# Mutating a nanobody against an archaeal chorismate mutase domain-containing protein

The target was a chorismate mutase domain-containing protein from Archaea: MVRNYSEIRREILETDTQILNLIKKRQELFGELGDVKRRKGIPLLDSGEISERIIHLREEAARLSLDQESIVSIAEILERMAYRAQKSP

The starting binder was a nanobody, numbered sequentially along its chain: QVQLVETGGGLVQAGGSLRLSCAASGRTFFIYSMAWFRQAPGTEREFVALISWDGSTRYADSVKGRFVISRDNDKNMAYLQMNSLKSEDTAIYYCGATFADIDDDIGRTENYLYWGQGTQVTVSS

A model of the two together, with the target as the first chain:
Amino acid sequence: MVRNYSEIRREILETDTQILNLIKKRQELFGELGDVKRRKGIPLLDSGEISERIIHLREEAARLSLDQESIVSIAEILERMAYRAQKSP
Amino acid sequence: QVQLVETGGGLVQAGGSLRLSCAASGRTFFIYSMAWFRQAPGTEREFVALISWDGSTRYADSVKGRFVISRDNDKNMAYLQMNSLKSEDTAIYYCGATFADIDDDIGRTENYLYWGQGTQVTVSS
């Protein structure tokens, strides 16, 4: 059975909410990571780690047939958000 | 990924001026702090100036009052106006991009995610 216009729109809104929840969870994980880094004296900003995560997401975008350049742009914004989450108490 | 390209280097007499430009590719320039570093032969890359994503600036003591960093987010450009140049300013100048704020360790090269290839500045006596 083909979904109608209203059903598809509702599913998109639900999917957007799931994306935001996952971003929130990502922020919480980096907050915890920041606490660990401070306790162990590890620098919060590590460009090598950031680059590795962006490369991973670019590769996953290719596997999922998503536009790689758009996903890399999203990843860079997520990484800035992650750095700020580590800095904020 | 962001690519950075420096231009504007060259040969100039002491007391003169040069303006360096750093062109950034991509759609995310606005999220980065942009910095200039320099490296003379036989030395380590040293911090010169940074302009944060919010426009705040920080300078190395050796260039304060002589150099001015600026940015244009609409053109994806960062600039370094270098005035009153001295022979000691002779170096390859690199632009870099980081998430660091002006209160962070902005002189630490490991904090920079992207670097340009550099442009030579030579100040003759």

All structures and effects on binding were computed predictions, not measurements.

## Round 1: D104E

D104E lengthened an acidic side chain in the binder's CDR3 loop, where Asp104 hydrogen-bonded to target Tyr83 and formed a salt bridge with target Lys87. The mutation seemed neutral for predicted binding. Glutamate made the same contacts, suggesting that the site accepted a carboxylate at either length. The starting design remained the template, the best design so far on which each round was built.

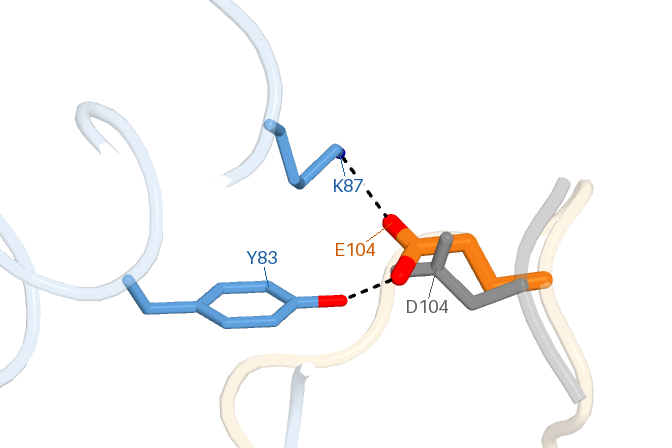
D104E beside target Tyr83 and Lys87, with the old side chain in gray, the new one in orange and target residues in blue. In every panel, a dashed line is a polar contact in that particular model; some don't hold up in repeat predictions, and the text doesn't count them.

## Round 2: Y32F

Y32F removed the hydroxyl through which Tyr32, in CDR1, hydrogen-bonded to target Glu76. The predicted result was a gain in binding, and the mutation entered the template. Phe32 rested against Glu76, as did binder Tyr114, while binder Glu110 and Tyr112 gained backbone hydrogen bonds with target Ser47. Giving up the hydroxyl may have let the loops settle more favorably.

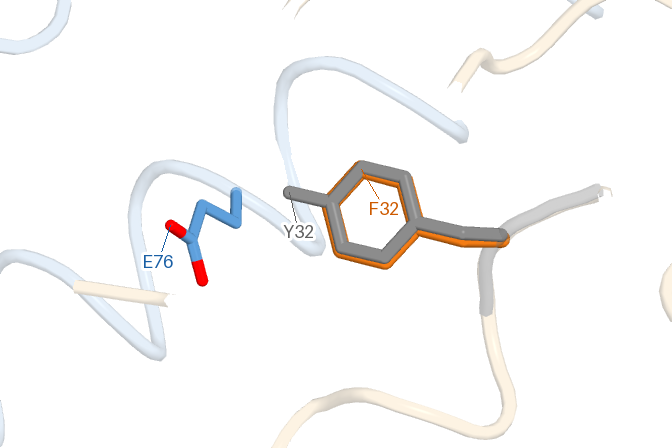
Y32F beside target Glu76.

## Round 3: M34I and W53S

M34I altered a CDR1 residue with no lasting target contact, and W53S removed a CDR2 ring that lay against target Arg80. With these mutations, modelled binding appeared unaffected, and the template was kept. Ile34 stayed out of the interface, while Ser53 hydrogen-bonded to Arg80, perhaps making up for the lost packing.

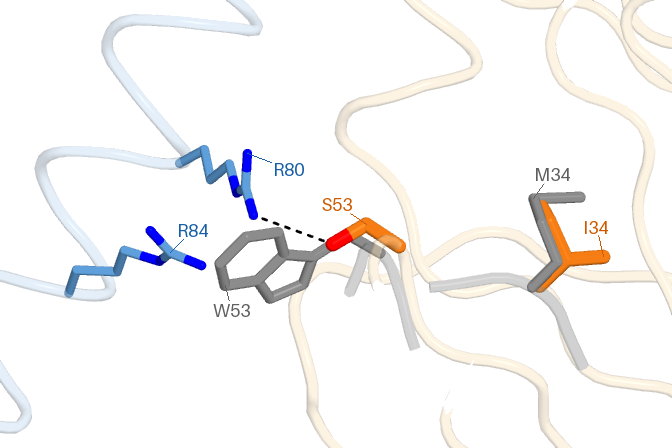
W53S and M34I, with target Arg80 and Arg84.

## Round 4: T28S and F99I

The binder was changed by T28S in CDR1 and F99I in CDR3. Thr28 had touched target Ser73 and Ile77 and hydrogen-bonded to Glu76, while Phe99 sat among target Leu45, Ile50, Glu79, Arg80 and Tyr83. Predicted binding was impaired, and the pair was dropped.

Ser28 no longer reached Ile77. Ile99 lost Glu79, although it gained a backbone hydrogen bond to Arg80. The smaller side chains probably filled the interface less well, despite some new contacts elsewhere.

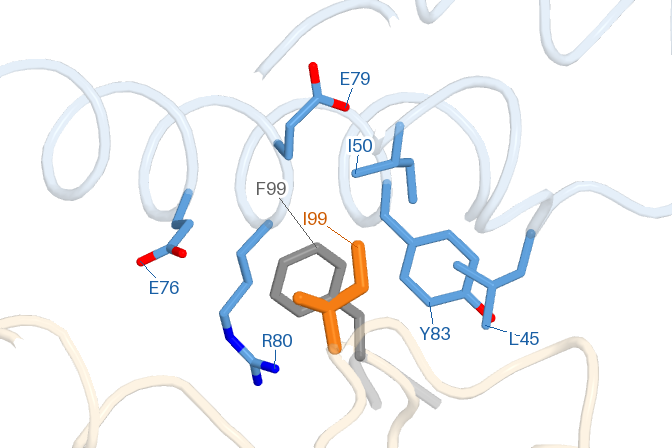
F99I among target Leu45, Ile50, Glu79, Arg80 and Tyr83.

## Round 5: F32D and D101A

F32D replaced the CDR1 ring lying against target Glu76, and D101A trimmed a CDR3 aspartate that only grazed target Lys87. The pair seemed to hurt predicted binding severely and was discarded. The variant could not be placed reliably on the target, so its contacts were unknown. Repulsion between Asp32 and Glu76 was one plausible cause.

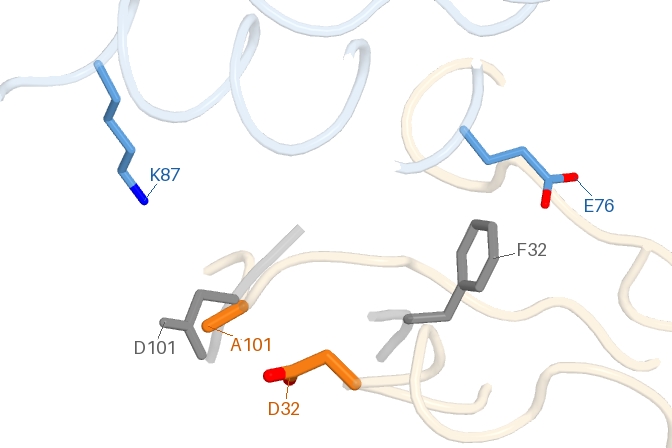
F32D and D101A, with target Glu76 and Lys87.

## Round 6: I31Y and F99R

I31Y enlarged a CDR1 residue that touched target Glu76, Ile77 and Arg80, while F99R put a charge in place of the ring between target Leu45, Ile50 and Tyr83. The prediction was a large loss of binding, and the template stood. No dependable bound arrangement emerged. Arginine may have suited the largely nonpolar site poorly, or tyrosine may have crowded its neighbors.

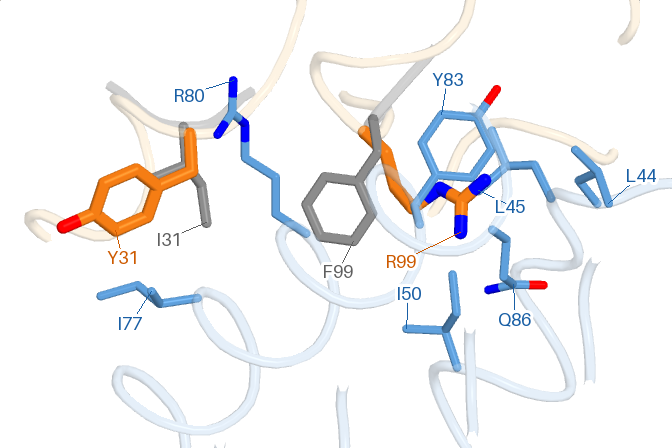
I31Y and F99R laid onto the earlier design's pose, near target Leu45, Ile50, Ile77, Arg80 and Tyr83.

## Round 7: W53S and E110R

W53S again removed the ring on target Arg80, this time alongside E110R in CDR3, where Glu110 held target Ser47 through its backbone. In their presence, modelled binding appeared enhanced, and both joined the template.

Ser53 hydrogen-bonded to Arg80, and Arg110 kept the links to Ser47 while adding a salt bridge to target Asp46. Since W53S had been part of a neutral pair, reversing the charge beside Asp46 was the likelier cause, though E110R was not tested alone.

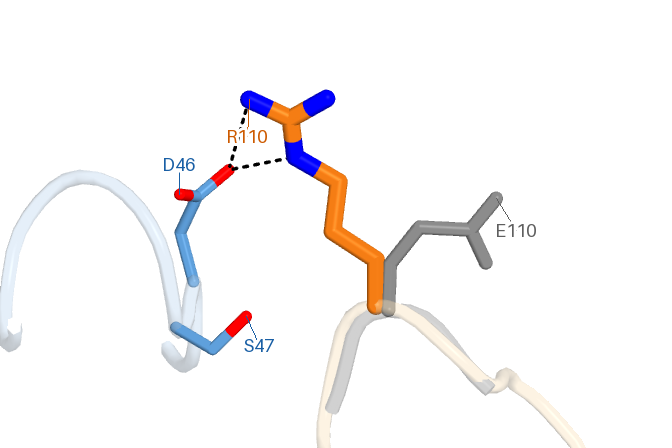
E110R beside target Asp46 and Ser47.

## Round 8: F32Y and Y112D

F32Y restored the hydroxyl to the ring on target Glu76, and Y112D replaced a CDR3 residue whose backbone bonded to target Ser47. A large impairment of predicted binding followed, and neither was kept.

Tyr32 again hydrogen-bonded to Glu76, and Asp112 lay against target Leu45. Binder Asn111 took up bonding to Ser47, while binder Arg108 let go of target Pro43 and Leu45. Undoing the earlier gain probably contributed, as may this rearrangement of CDR3.

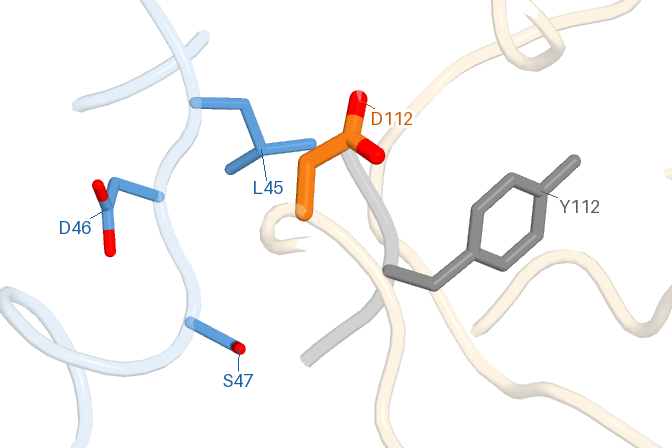
Y112D near target Leu45, Asp46 and Ser47, with the old binder laid onto the new pose.

## Round 9: D104G

D104G deleted the side chain that engaged target Tyr83 and Lys87. It seemed to hurt predicted binding and was set aside. Gly104 made no persistent contact, and binder Phe32 came away from target Glu76. The missing carboxylate was the simplest explanation, possibly compounded by a more flexible loop.

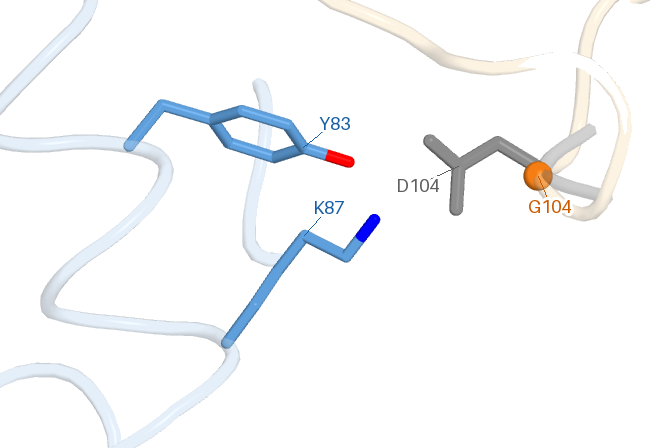
D104G beside target Tyr83 and Lys87.

## Round 10: R110Y and L113F

R110Y removed the charge paired with target Asp46, and L113F enlarged a CDR3 leucine resting on target Ile50 and Ser51. The computed verdict was a large loss of binding, leaving the template unchanged.

Tyr110 lay against Asp46 and hydrogen-bonded to it, but lost the backbone-to-backbone bond with target Ser47. Phe113 touched Ser47 and Ile50, and binder Arg108 and Tyr112 lost contacts nearby. The added rings may have unseated this stretch of CDR3.

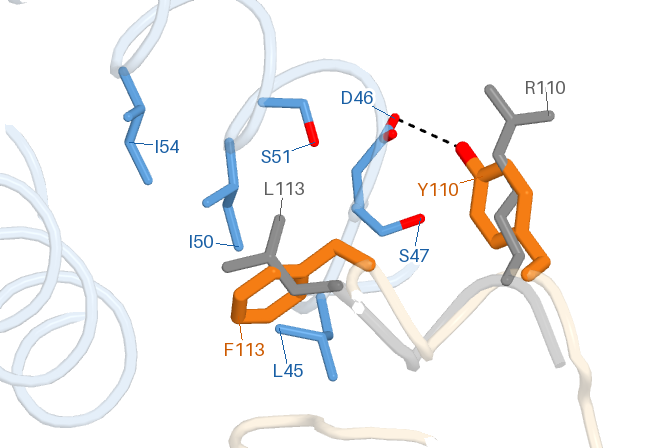
R110Y and L113F, with target Asp46, Ser47, Ile50 and Ser51.

## Round 11: R108L and N111D

R108L replaced a CDR3 arginine that leaned on target Pro43 and hydrogen-bonded to the backbone of target Leu45. N111D made another neighbor of Leu45 acidic. With this pair, modelled binding appeared diminished, and the template was retained.

Leu108 had no stable partner, while Asp111 still touched Leu45. Among other losses, binder Arg110 parted from target Asp46. Either the loss of the Arg108 anchor or the more negative charge near Asp46 could have been responsible.

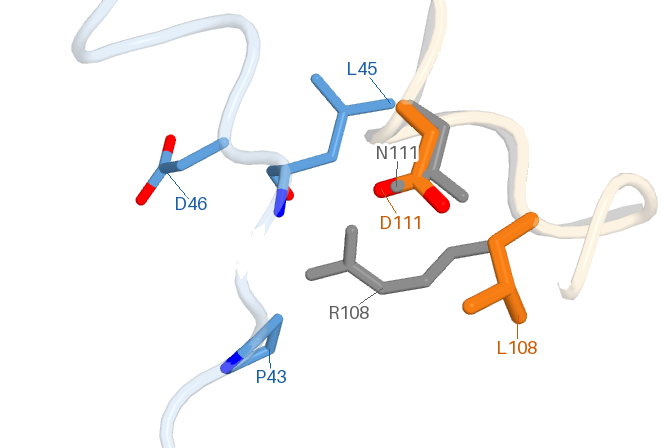
R108L and N111D, with target Pro43, Leu45 and Asp46.

## Round 12: L113Y

The binder was changed by L113Y, at the leucine on target Ile50 and Ser51. Predicted binding was greatly impaired, and the mutation was rejected. Tyr113 touched more of the target helix, adding Ser47 and Ile54. However, binder Asp104 lost its bonds to target Tyr83 and Lys87, and binder Tyr112 its bond to Ser47. The ring apparently bought local packing by displacing other parts of the loop.

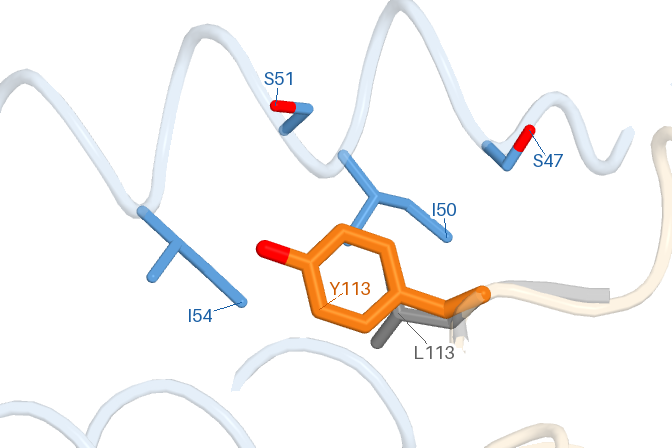
L113Y against target Ser47, Ile50, Ser51 and Ile54.

## Round 13: I31Y and D104T

I31Y put a ring where isoleucine met target Glu76, Ile77 and Arg80, and D104T neutralized the partner of target Tyr83 and Lys87. Together they seemed to weaken predicted binding and were not carried forward. Tyr31 lost contact with Glu76, and Thr104 bonded to Tyr83 but formed no salt bridge. Poorer fit, lost charge or both may have been to blame.

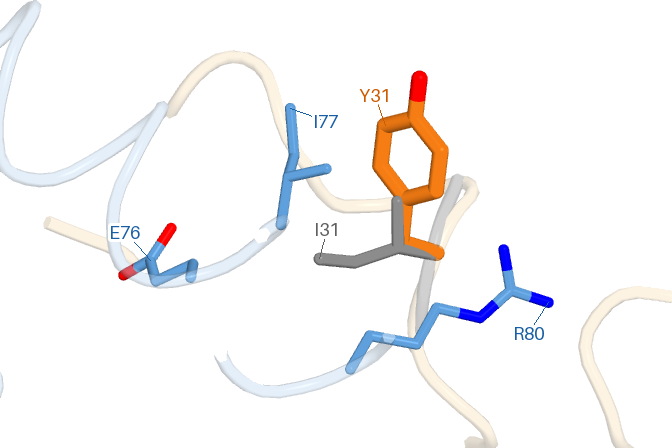
I31Y beside target Glu76, Ile77 and Arg80.

## Round 14: L113F

L113F, now alone, replaced the leucine on target Ile50 and Ser51. The prediction was a loss of binding, so leucine stayed. Phe113 kept Ile50 but exchanged Ser51 for target Leu45 and Ser47. These contacts did not clearly explain the loss, although the tyrosine result also suggested that aromatic bulk fitted poorly here.

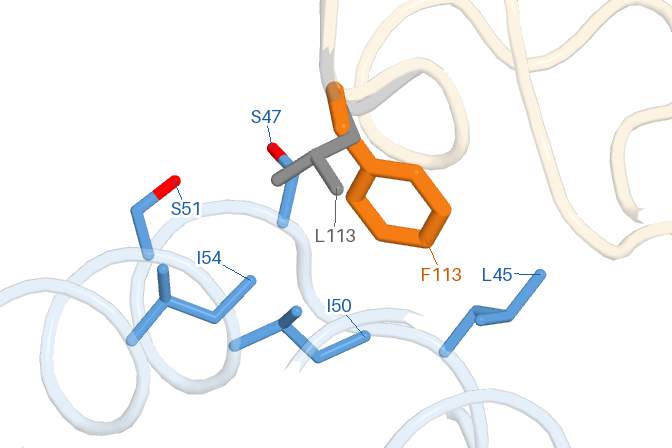
L113F near target Leu45, Ser47, Ile50 and Ser51.

## Round 15: F99Y and N111S

F99Y added a hydroxyl to the ring among target Leu45, Ile50, Glu79, Arg80 and Tyr83, and N111S shortened a side chain on Leu45. In their presence, modelled binding appeared enhanced, and both entered the template.

Tyr99 preserved the packing and added a hydrogen bond to the backbone of target Glu76, while Ser111 still touched Leu45. The new bond was a plausible source of the gain, but the mutations were not tested separately.

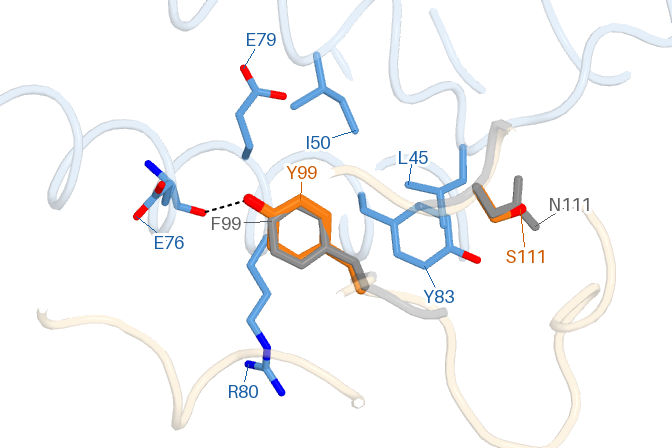
F99Y and N111S, with target Leu45, Ile50, Glu76, Glu79, Arg80 and Tyr83.

## Round 16: R110K

R110K exchanged one cation for another at the position that paired with target Asp46 and bonded to target Ser47. No net effect on predicted binding followed, and the template kept arginine. Lys110 retained the backbone bonds to Ser47 without the salt bridge. Positive charge near Asp46, or simply the absence of an acid, may therefore have mattered more than a fixed ion pair.

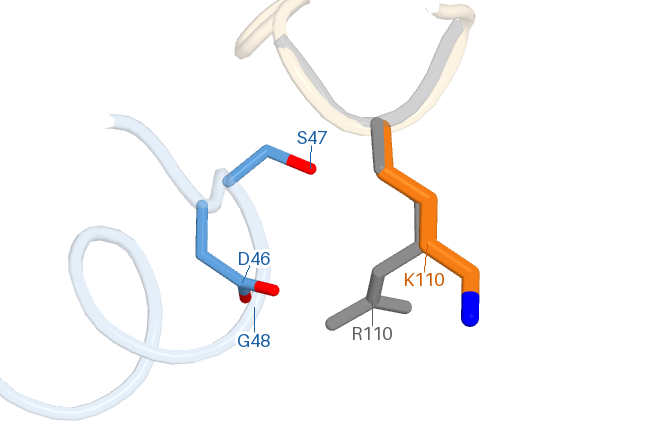
R110K beside target Asp46, Ser47 and Gly48.

## Round 17: Y99W and S111V

Y99W enlarged the ring that bonded to the backbone of target Glu76, and S111V made a neighbor of target Leu45 nonpolar. The pair seemed to hurt predicted binding badly and was dropped. Val111 still touched Leu45. Trp99 lay against Glu76 without the hydrogen bond and lost target Tyr83, suggesting that the indole had an unsuitable shape, though valine may also have contributed.

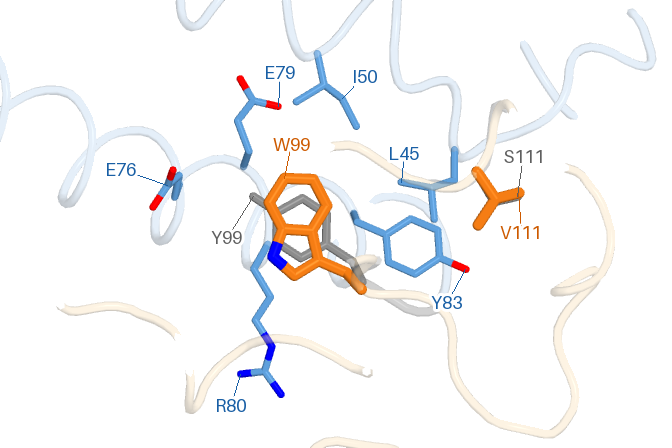
Y99W and S111V, with target Leu45, Ile50, Glu76 and Tyr83.

## Round 18: Y99W and L113M

Y99W again replaced the tyrosine bonded to target Glu76, now with L113M at the leucine on target Ile50. The computed verdict was a large loss of binding, and the template stood. Trp99 gave up the same contacts as before, Met113 touched target Ser47 and Ile50, and binder Tyr112 lost its bond to Ser47. Tryptophan, shared with the previous round, was the main suspect but was never isolated.

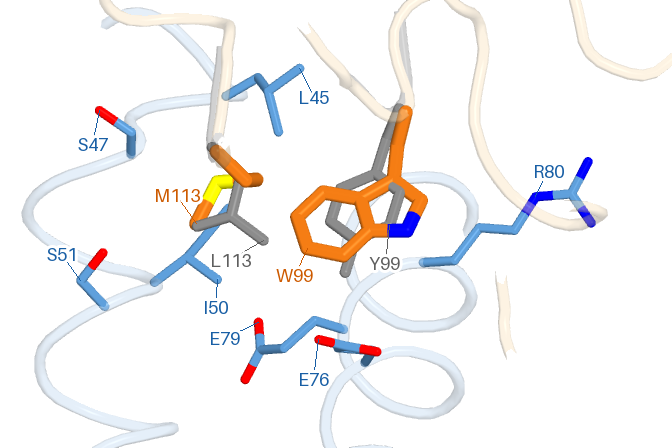
Y99W and L113M, with target Leu45, Ser47, Ile50, Glu76 and Arg80.

## Round 19: D104G

D104G was repeated on the newer template, where Asp104 still held target Tyr83 and Lys87. With glycine, modelled binding appeared greatly diminished, and aspartate was retained. Gly104 merely brushed Tyr83, while binder Arg27 and Thr28 lost target Ser70 and Ile77, respectively. The carboxylate probably helped to steady the binder well beyond its own site.

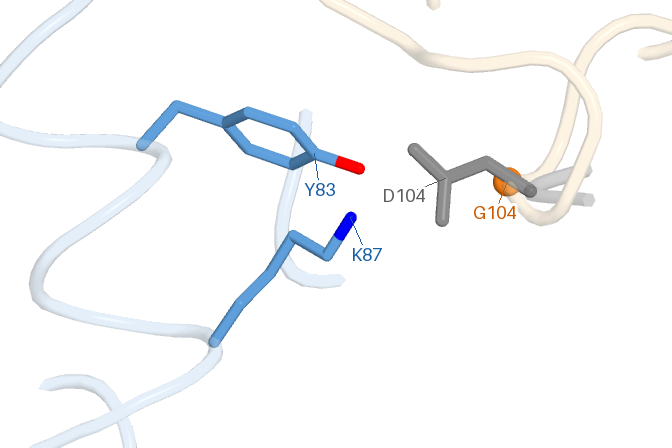
D104G with target Tyr83 and Lys87.

## The final design

The best design was the template from round 15, carrying Y32F, W53S, F99Y, E110R and N111S. It had a confidently modelled interface and was predicted to bind far better than the starting nanobody.

Its sequence was: QVQLVETGGGLVQAGGSLRLSCAASGRTFFIFSMAWFRQAPGTEREFVALISSDGSTRYADSVKGRFVISRDNDKNMAYLQMNSLKSEDTAIYYCGATYADIDDDIGRTRSYLYWGQGTQVTVSS

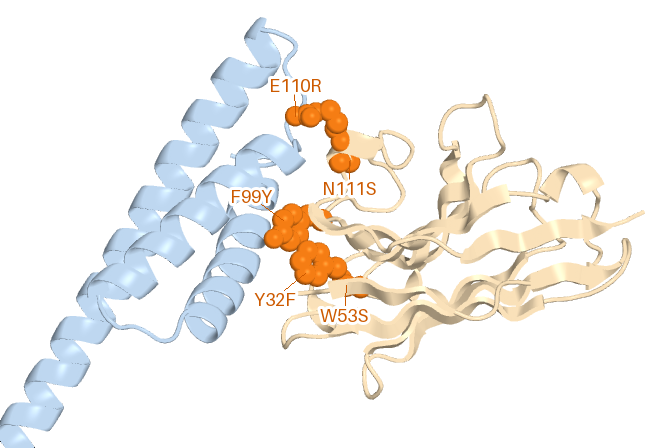
The final complex, with the target in pale blue, the binder in pale orange and side chains that differ from the start as orange spheres.

## What the target wanted from a binder

The predictions favored an interface carried mainly by CDR3. Binder position 99 suited a six-membered aromatic ring among target Leu45, Ile50, Arg80 and Tyr83, with tyrosine also reaching the Glu76 backbone. Position 104 needed an acid, either aspartate or glutamate, for target Tyr83 and Lys87. Along target residues 43 to 50, the favored binder offered Arg108, arginine or lysine at 110, a small polar residue at 111 and leucine at 113, with the backbones of 110 and 112 bonding to target Ser47. In CDR1, Thr28 and Ile31 covered the target helix around Glu76, and phenylalanine was preferred to tyrosine at 32.

The clearest things to avoid were glycine at binder position 104 and aromatic rings at 113. Paired mutations also argued, less directly, against isoleucine, arginine or tryptophan at 99, tyrosine at 31, and acids at 32, 111 or 112. Overall, the predictions favored matching local charge and shape over adding bulk that disturbed contacts elsewhere.